Nanobody mutations at a sheet and helix surface of UPF0235 protein IRI77_36870

The site on UPF0235 protein IRI77_36870, from Bryobacterales, poses a problem of mixed chemistry. Its strands display arginines and glutamines among small hydrophobic residues, next to a helical stretch that carries an aspartate. A binder has to cover the nonpolar patches without leaving charged or polar groups buried and unpaired. The binder here is a nanobody (VHH), and each chain is numbered sequentially, with no antibody numbering scheme. Every structure, and every gain, loss or lack of change in binding, is a computational estimate rather than a measurement.

Target sequence, possibly one domain of the protein: MDLDALRNSLKTDGRLALQIRVIPKSPKTQWAGELGDGSLKVKLAAVPEKGKANEELIRFLAGEFGVRRQQVEIVAGATNPHKQVRIIA

Starting nanobody: QVQLVESGGGLVQAGGSLRLSCAASGSISRIFDVGWYRQAPGKERELVAAITTTGGSPYYADSVKGRFTISRDNAKNTVYLQMNSLKPEDTAVYYCAALLLNQPGGYWGQGTQVTVSS

In silico complex, binder last:
Amino acid sequence: MDLDALRNSLKTDGRLALQIRVIPKSPKTQWAGELGDGSLKVKLAAVPEKGKANEELIRFLAGEFGVRRQQVEIVAGATNPHKQVRIIA
Amino acid sequence: QVQLVESGGGLVQAGGSLRLSCAASGSISRIFDVGWYRQAPGKERELVAAITTTGGSPYYADSVKGRFTISRDNAKNTVYLQMNSLKPEDTAVYYCAALLLNQPGGYWGQGTQVTVSS
């Protein structure tokens, strides 16, 4: 995973698009590598109830990319472990 | 490879309207999001509006909310920016740019000039 390249892209372009695979019920929220299709894996310290996992993902991505949570939107896959996320700086 | 071509710019009087078009070609199935940016002389480029290829809310900068509308025609692979109630401060070169998922950087058009006279 080249997170620094993604952070630089957000800085220069003001927006970023991510394909995320989430793994709920983890002891810590953290990056967990990537899949063969380029999706970024994230372990979530949250139960798989929708809303809870999504809130934790948004909180995590906001912190990782230095934005507010209102700037992070799950645009597809809200009830699916495969999520498409847009970040607006 | 994605190619973007903007059109619809021009000279218009304050209070008038223009519609910008951003036509996409090439490997367009991977486009996640198209945004409109503008850059006025001596200023930093700013994101004005953006729309995804699927769900989610369109984004608008505060300076254009209520006046600009972004929309998408999937059959034509074209994103539009309808600009109403134009003001002299909207004068800028307008660029469209496409994002792909999990790829740094995007694809940019060459820009179209919008000039709003008082």
């Amino acid at each position: 995973m080249d997170l620094d390249a993604l952070r630089n892209s957000l800085k220069t372009d003001g927006r970023l698009a991510l394909q995320i695979r989430v793994i709920p019920k983890s002891p810590k929220t953290q990056w967990a590598g990537e899949l063969g299709d380029g999706s970024l894996k994230v372990k979530l310290a949250a139960v798989p109830e929708k809303g809870k996992a999504n809130e934790e993902l948004i909180r995590f991505l906001a912190g990782e990319f230095g934005v507010r949570r209102q700037q992070v939107e799950i645009v597809a896959g809200a009830t699916n472990p495969h999520k498409q996320v847009r970040i607006i700086a | 490879q994605v190619q973007l071509v903007e059109s619809g710019g021009g000279l218009v009087q304050a209070g008038g309207s223009l519609r910008l078009s951003c036509a996409a070609s090439g490997s367009i199935s991977r486009i996640f999001d198209v945004g409109w940016y503008r850059q006025a002389p001596g200023k930093e480029r700013e994101l004005v509006a953006a729309i995804t290829t699927t769900g989610g809310s369109p984004y608008y900068a505060d300076s254009v909310k209520g006046r600009f509308t972004i929309s998408r025609d999937n059959a034509k692979n074209t994103v539009y920016l309808q600009m109403n109630s134009l003001k002299p401060e909207d004068t800028a070169v307008y660029y469209c740019a496409a994002l792909l998922l999990n790829q740094p950087g995007g694809y940019w058009g060459q820009g179209t000039q919008v000039t709003v006279s008082s």

At the start, binder F32 in CDR1 lies against target A17, V75, Q84 and R86, while binder D33 forms salt bridges with target R15 and R86. In CDR3, L99, L101 and N102 follow the target strand from R15 to Q19, and P104 reaches the helix. Each step mutates the binder and is compared with the best design so far.

The first step, A98Q in CDR3, is predicted to impair binding severely. The alanine only grazes target R15, and with glutamine the model finds no reliable bound arrangement. A longer polar side chain may disturb the base of the loop, and the starting design is retained.

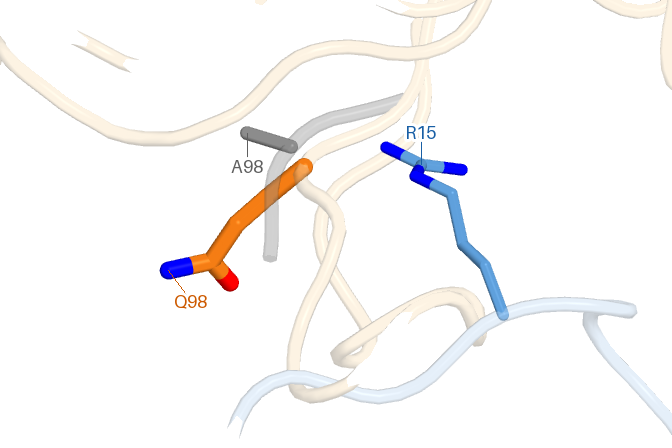
A98Q laid onto the earlier design's pose near target R15, with the old side chain gray, the new one orange and target residues blue, as in all close-ups. Here and below, any dashes link polar atoms that lie close in one sampled model; the description keeps to bonds found in a majority of the models.

With G106L in CDR3, predicted affinity rises. Glycine scarcely reaches target D13, whereas leucine rests against it, plausibly covering the nonpolar part of that residue. Binder N102 loses contact with target L18 and its hydrogen bond to the G38 backbone, and binder P104 leaves target A5, but the variant still becomes the best design so far.

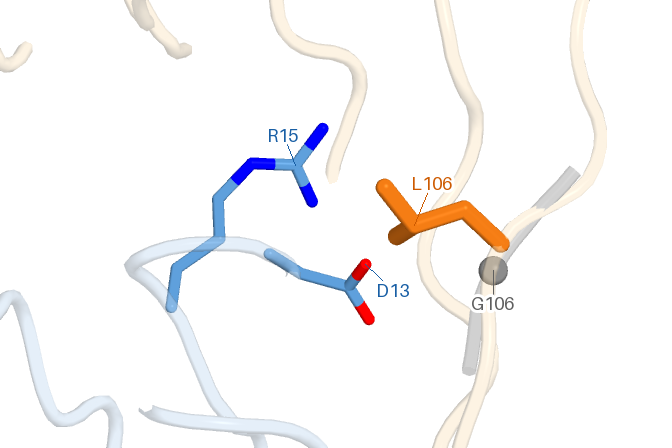
G106L with target D13 and R15.

Y59I in CDR2 makes the nanobody less likely to bind, by the model. Tyrosine lies against target I88, and isoleucine touches both I88 and R86. The added contact does not explain the decline, though a flat ring may suit this edge better than a branched chain. Tyrosine stays.

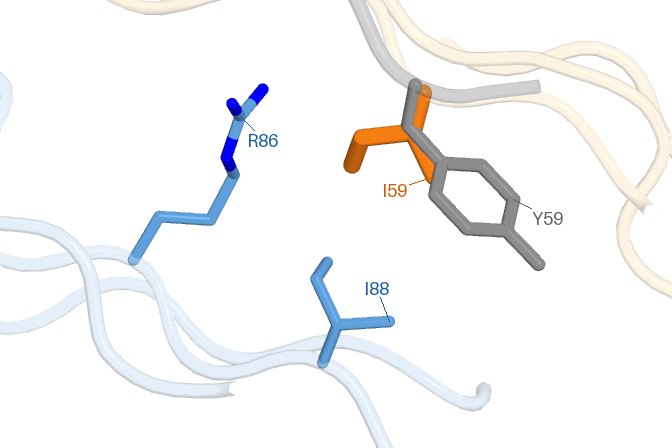
Y59I with target R86 and I88.

Predicted binding is weaker with S57D+L99I. In CDR2, the backbone at position 57 keeps its hydrogen bond to target R86 but loses the one to E73, an acid that could repel the new aspartate. In CDR3, isoleucine still meets target R15 and A17 but misses L16, which leucine reaches. Either loss could be responsible, and neither mutation is kept.

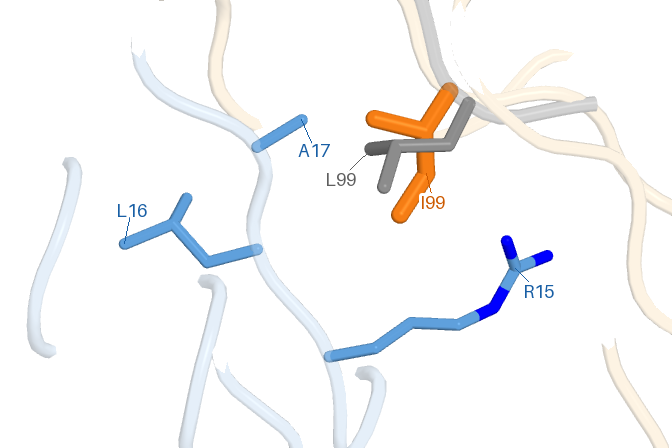
L99I with target R15, L16 and A17.

F32Q+A50D is predicted to be highly damaging. No credible complex emerges, so the new contacts are unknown. The pair removes the CDR1 ring that covers target A17, V75, Q84 and R86, and puts a charge in CDR2 where alanine only brushes target R15 and R86. Lost nonpolar cover and a poorly placed acid are both possible causes, and the pair is discarded.

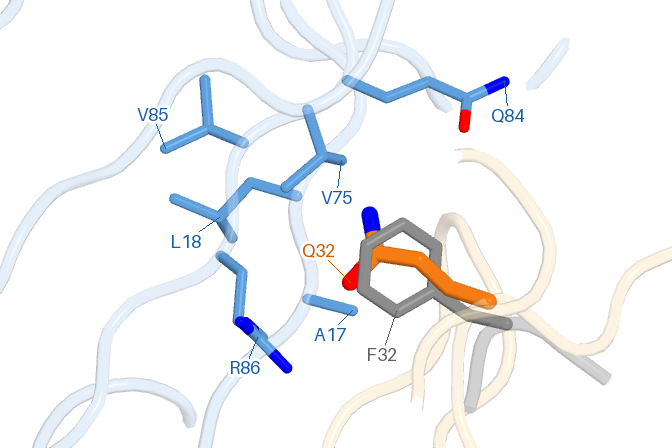
F32Q with target residues including A17, V75, Q84 and R86.

For G35H+P104F, predicted affinity falls sharply. G35 in CDR1 has only marginal contact with target R15, as does P104 in CDR3 with target A5 and S9, and the variant cannot be placed reliably. Both mutations add bulk at residues that often determine backbone shape, so either might distort the binding surface. Both are dropped.

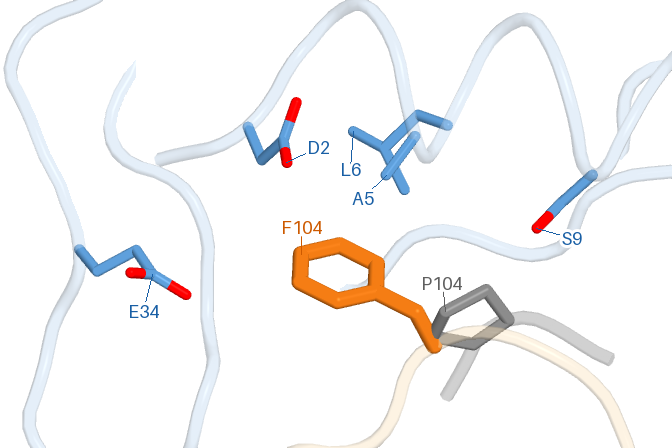
P104F with target residues including A5, L6 and S9.

N102Q+P104Q, both in CDR3, is predicted to impair binding. Q102 retains the asparagine's hydrogen bond to the target Q19 backbone, adds one to the G38 backbone and touches L18, while Q104 settles against target A5. Binder S57 gains a hydrogen bond to target E73, but binder F32 loses target Q84. The cost may lie in that shift or in a more flexible loop; the added contacts do not account for it. The pair is set aside.

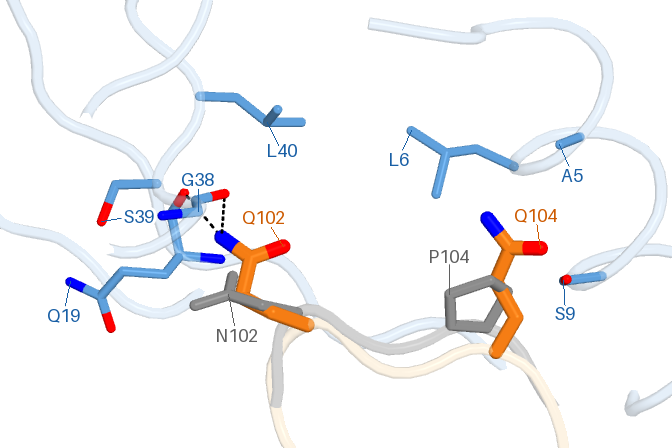
N102Q+P104Q with target residues including A5, Q19 and G38.

G105L in CDR3 lowers predicted affinity. Glycine skims target S9 and D13, whereas leucine finds no lasting partner, and binder framework residue Y37 stops lying against target R15. The loop may need glycine's backbone freedom here, and glycine is retained.

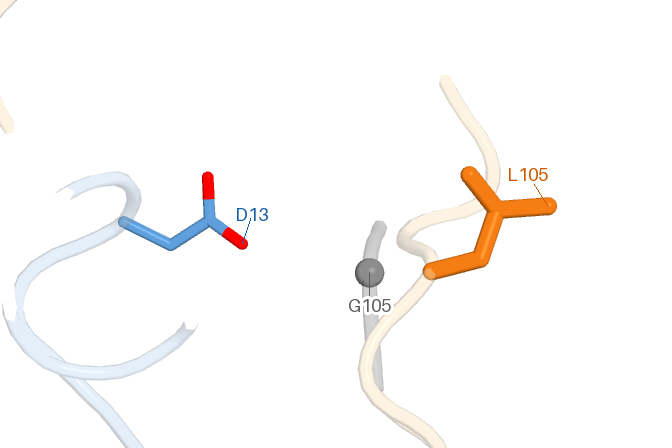
G105L with target D13.

With T52D in CDR2, the nanobody is far less likely to bind, by the model. Threonine sits against target R86, so an acid might seem a natural partner, yet no dependable complex results. Binder D33 already pairs with that arginine, and a second carboxylate may crowd it or shed water without compensation. The mutation is not adopted.

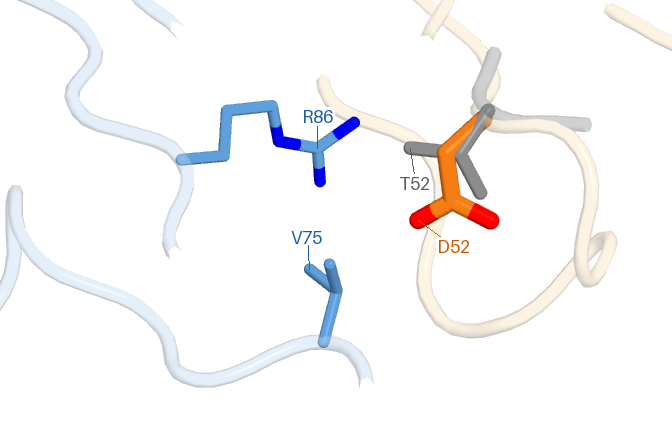
T52D with target V75 and R86.

V34G in CDR1 is predicted to be severely damaging. Valine makes only fleeting contact with target R15, so direct contacts do not explain why the model can no longer place the binder. This side chain probably points into the nanobody core and supports the neighbouring interface residues. Valine remains.

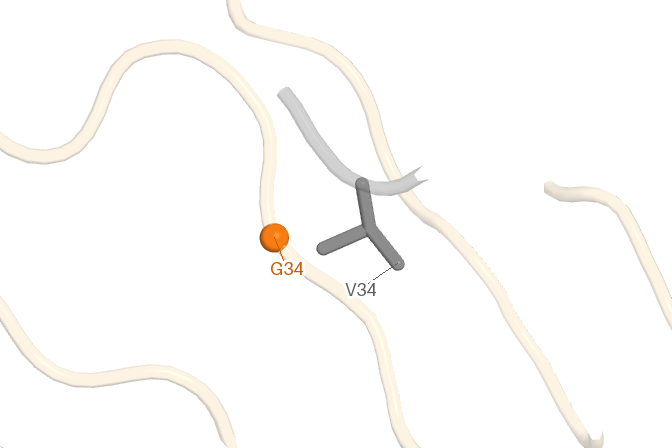
V34G, with no target residue close enough to be drawn.

Predicted binding is much weaker with G35K in CDR1, which is also left behind. Lysine replaces a glycine at the fringe of target R15, and no convincing complex forms. Charge repulsion may contribute, but a lack of room would also fit the earlier variant with histidine here.

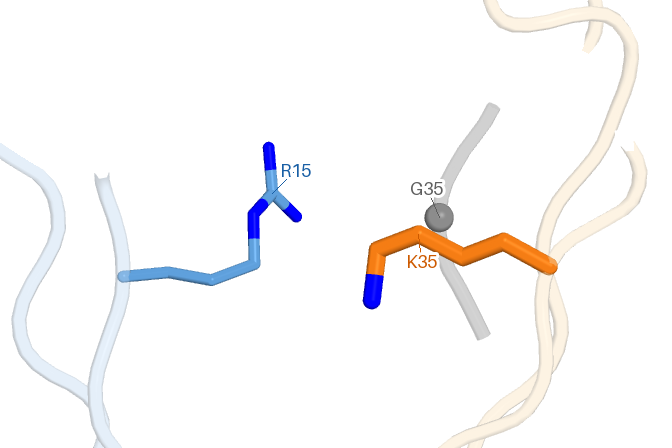
G35K with target R15.

G55N+A97W is predicted to improve binding. Position 55 in CDR2 stays at the margin of target V75. In CDR3, the alanine's backbone hydrogen bond to target R15 gives way to a tryptophan lying against that arginine, which could allow a cation–π interaction. Binder R30 gains a hydrogen bond to the target D37 backbone, T52 gains one to target R86, and N102 regains target L18. Meanwhile, binder D33 loses its contact and salt bridge with R15, and Y37 loses its hydrogen bond to the target D13 backbone. Tryptophan makes the more visible change, but the credit belongs to the pair, which is carried forward in the best design so far.

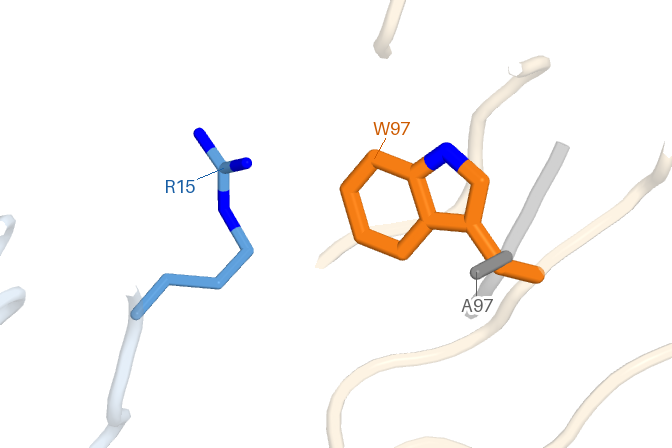
A97W with target R15.

S57H in CDR2 is predicted to be tolerated, with essentially no change. In this background neither serine nor histidine holds a persistent target contact, which suggests an exposed position with room to spare. The best design so far keeps its serine.

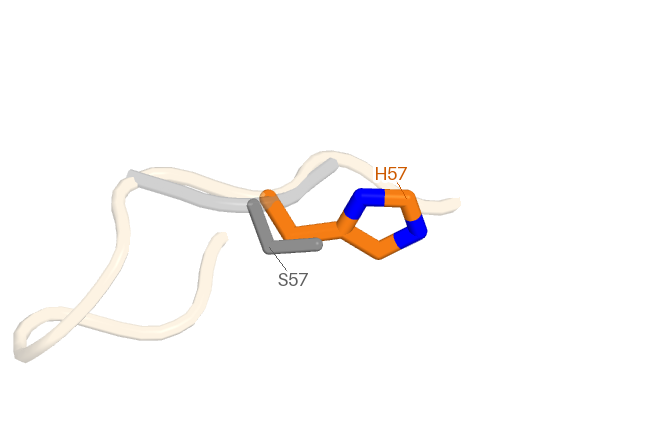
S57H, with no target residue close enough to be drawn.

Predicted affinity falls steeply for F32T+G105N, and the pair is not kept. Threonine is too small to span the target patch from A17 to R86 that the CDR1 phenylalanine covers, and asparagine replaces the CDR3 glycine near target S9 and D13. The model gives no trustworthy arrangement, and the two effects cannot be separated.

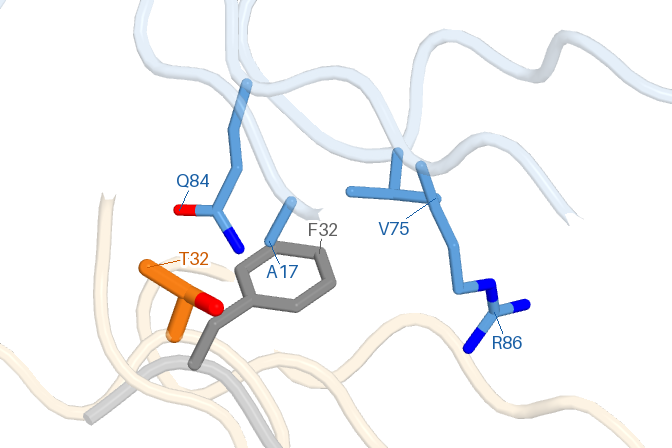
F32T with target A17, V75, Q84 and R86.

T52V in CDR2 weakens predicted binding. Valine has nearly the shape of threonine but lacks the hydroxyl, and the hydrogen bond to target R86 gives way to glancing contact with V75 and R86. Binder D33 recovers its salt bridge with target R15, without offsetting the loss. Together with the aspartate result, this suggests a preference for a polar but uncharged side chain, and threonine stays.

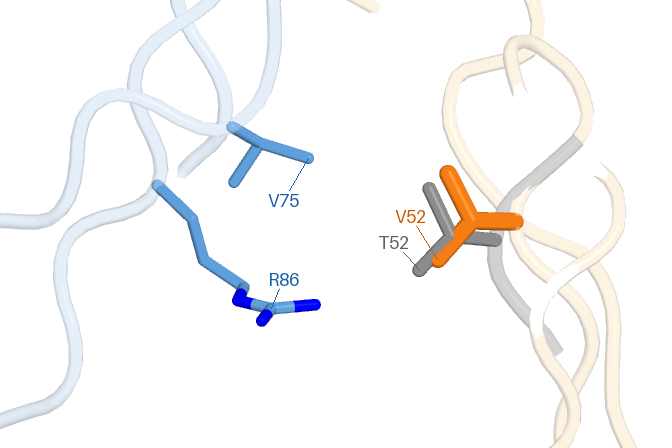
T52V with target V75 and R86.

R30S+L106S is predicted to impair binding greatly. In CDR1, serine finds no partner where arginine hydrogen-bonds to the target D37 backbone. In CDR3, serine makes hydrogen bonds to target D13 in place of leucine's close fit against D13 and R15. Such exposed bonds may be a poor exchange for nonpolar cover, although the loss of R30 could matter as much. Neither mutation is retained.

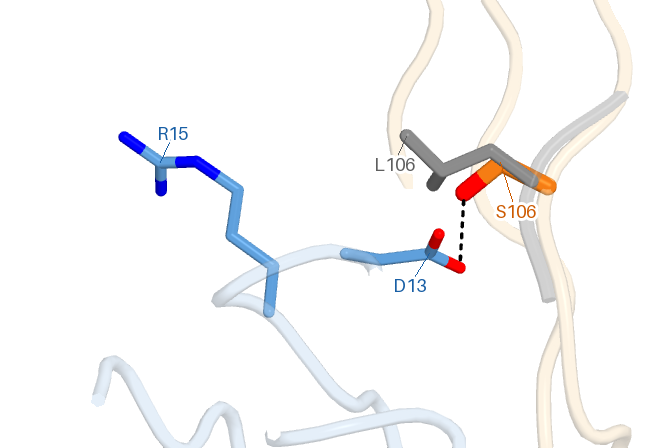
L106S with target D13 and R15.

D33E in CDR1 is predicted to be advantageous. Aspartate at this stage pairs only with target R86, whereas glutamate, longer by one methylene, forms salt bridges with both R15 and R86. Binder T54 gains contact with target A76, while T52 gives up its hydrogen bond to R86, so that bond appears dispensable here. The extra reach probably explains the gain, and this variant becomes the best design so far.

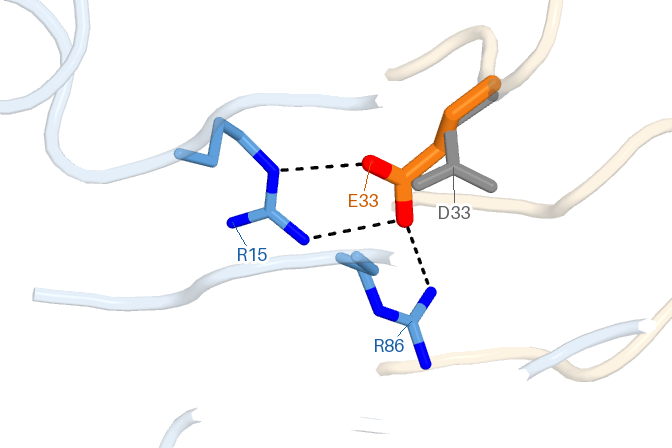
D33E with target R15 and R86.

F32L+L99F leaves the nanobody much less likely to bind, by the model. It exchanges the CDR1 ring over target A17 and V75 with the CDR3 leucine along target R15 to A17, and no reliable complex is found. Overall hydrophobicity is unchanged, so shape probably matters at one or both positions. The exchange is not adopted.

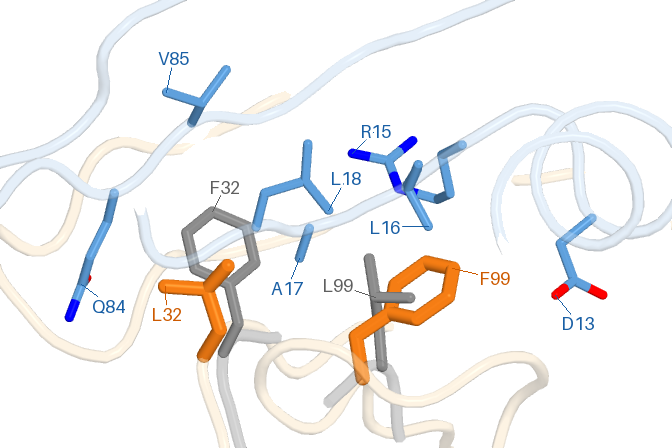
F32L+L99F with target residues including R15, L16, A17 and Q84.

The best design overall carries D33E+G55N+A97W+G106L. Its predicted binding is much stronger than that of the starting nanobody, and the model is confident of its interface.

Final nanobody: QVQLVESGGGLVQAGGSLRLSCAASGSISRIFEVGWYRQAPGKERELVAAITTTNGSPYYADSVKGRFTISRDNAKNTVYLQMNSLKPEDTAVYYCWALLLNQPGLYWGQGTQVTVSS

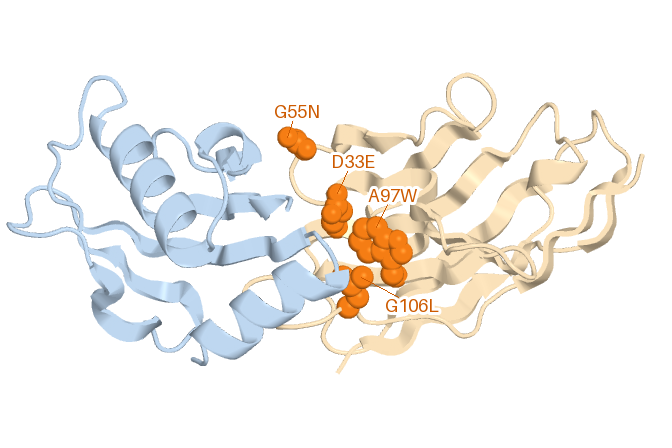
The final complex, with the target pale blue, the binder pale orange and the side chains that differ from the start as orange spheres.

For this target, the predictions favor a binder that engages both arginines and covers the strand surface around them. Binder position 33 suits an acid long enough to reach target R15 and R86. An aromatic at 97, tested only alongside N55, lies against R15, and leucine at 106 covers target D13. F32 spans target A17, V75, Q84 and R86, and L99 follows R15 to A17, although both were varied only in pairs. L101 and N102 continue along that strand, with N102 hydrogen-bonding to the backbone of target A17, Q19 and G38. P104 meets helical A5 and L6 of the target, and T54 touches A76 and hydrogen-bonds to Q84.

The predictions also favor keeping binder T52, Y59 and the apparent supporting residues V34, G35, A98 and G105. They argue against adding bulk at 35, 98 or 105, removing the side chain at 34, or placing an acid at 52 simply because an arginine is near.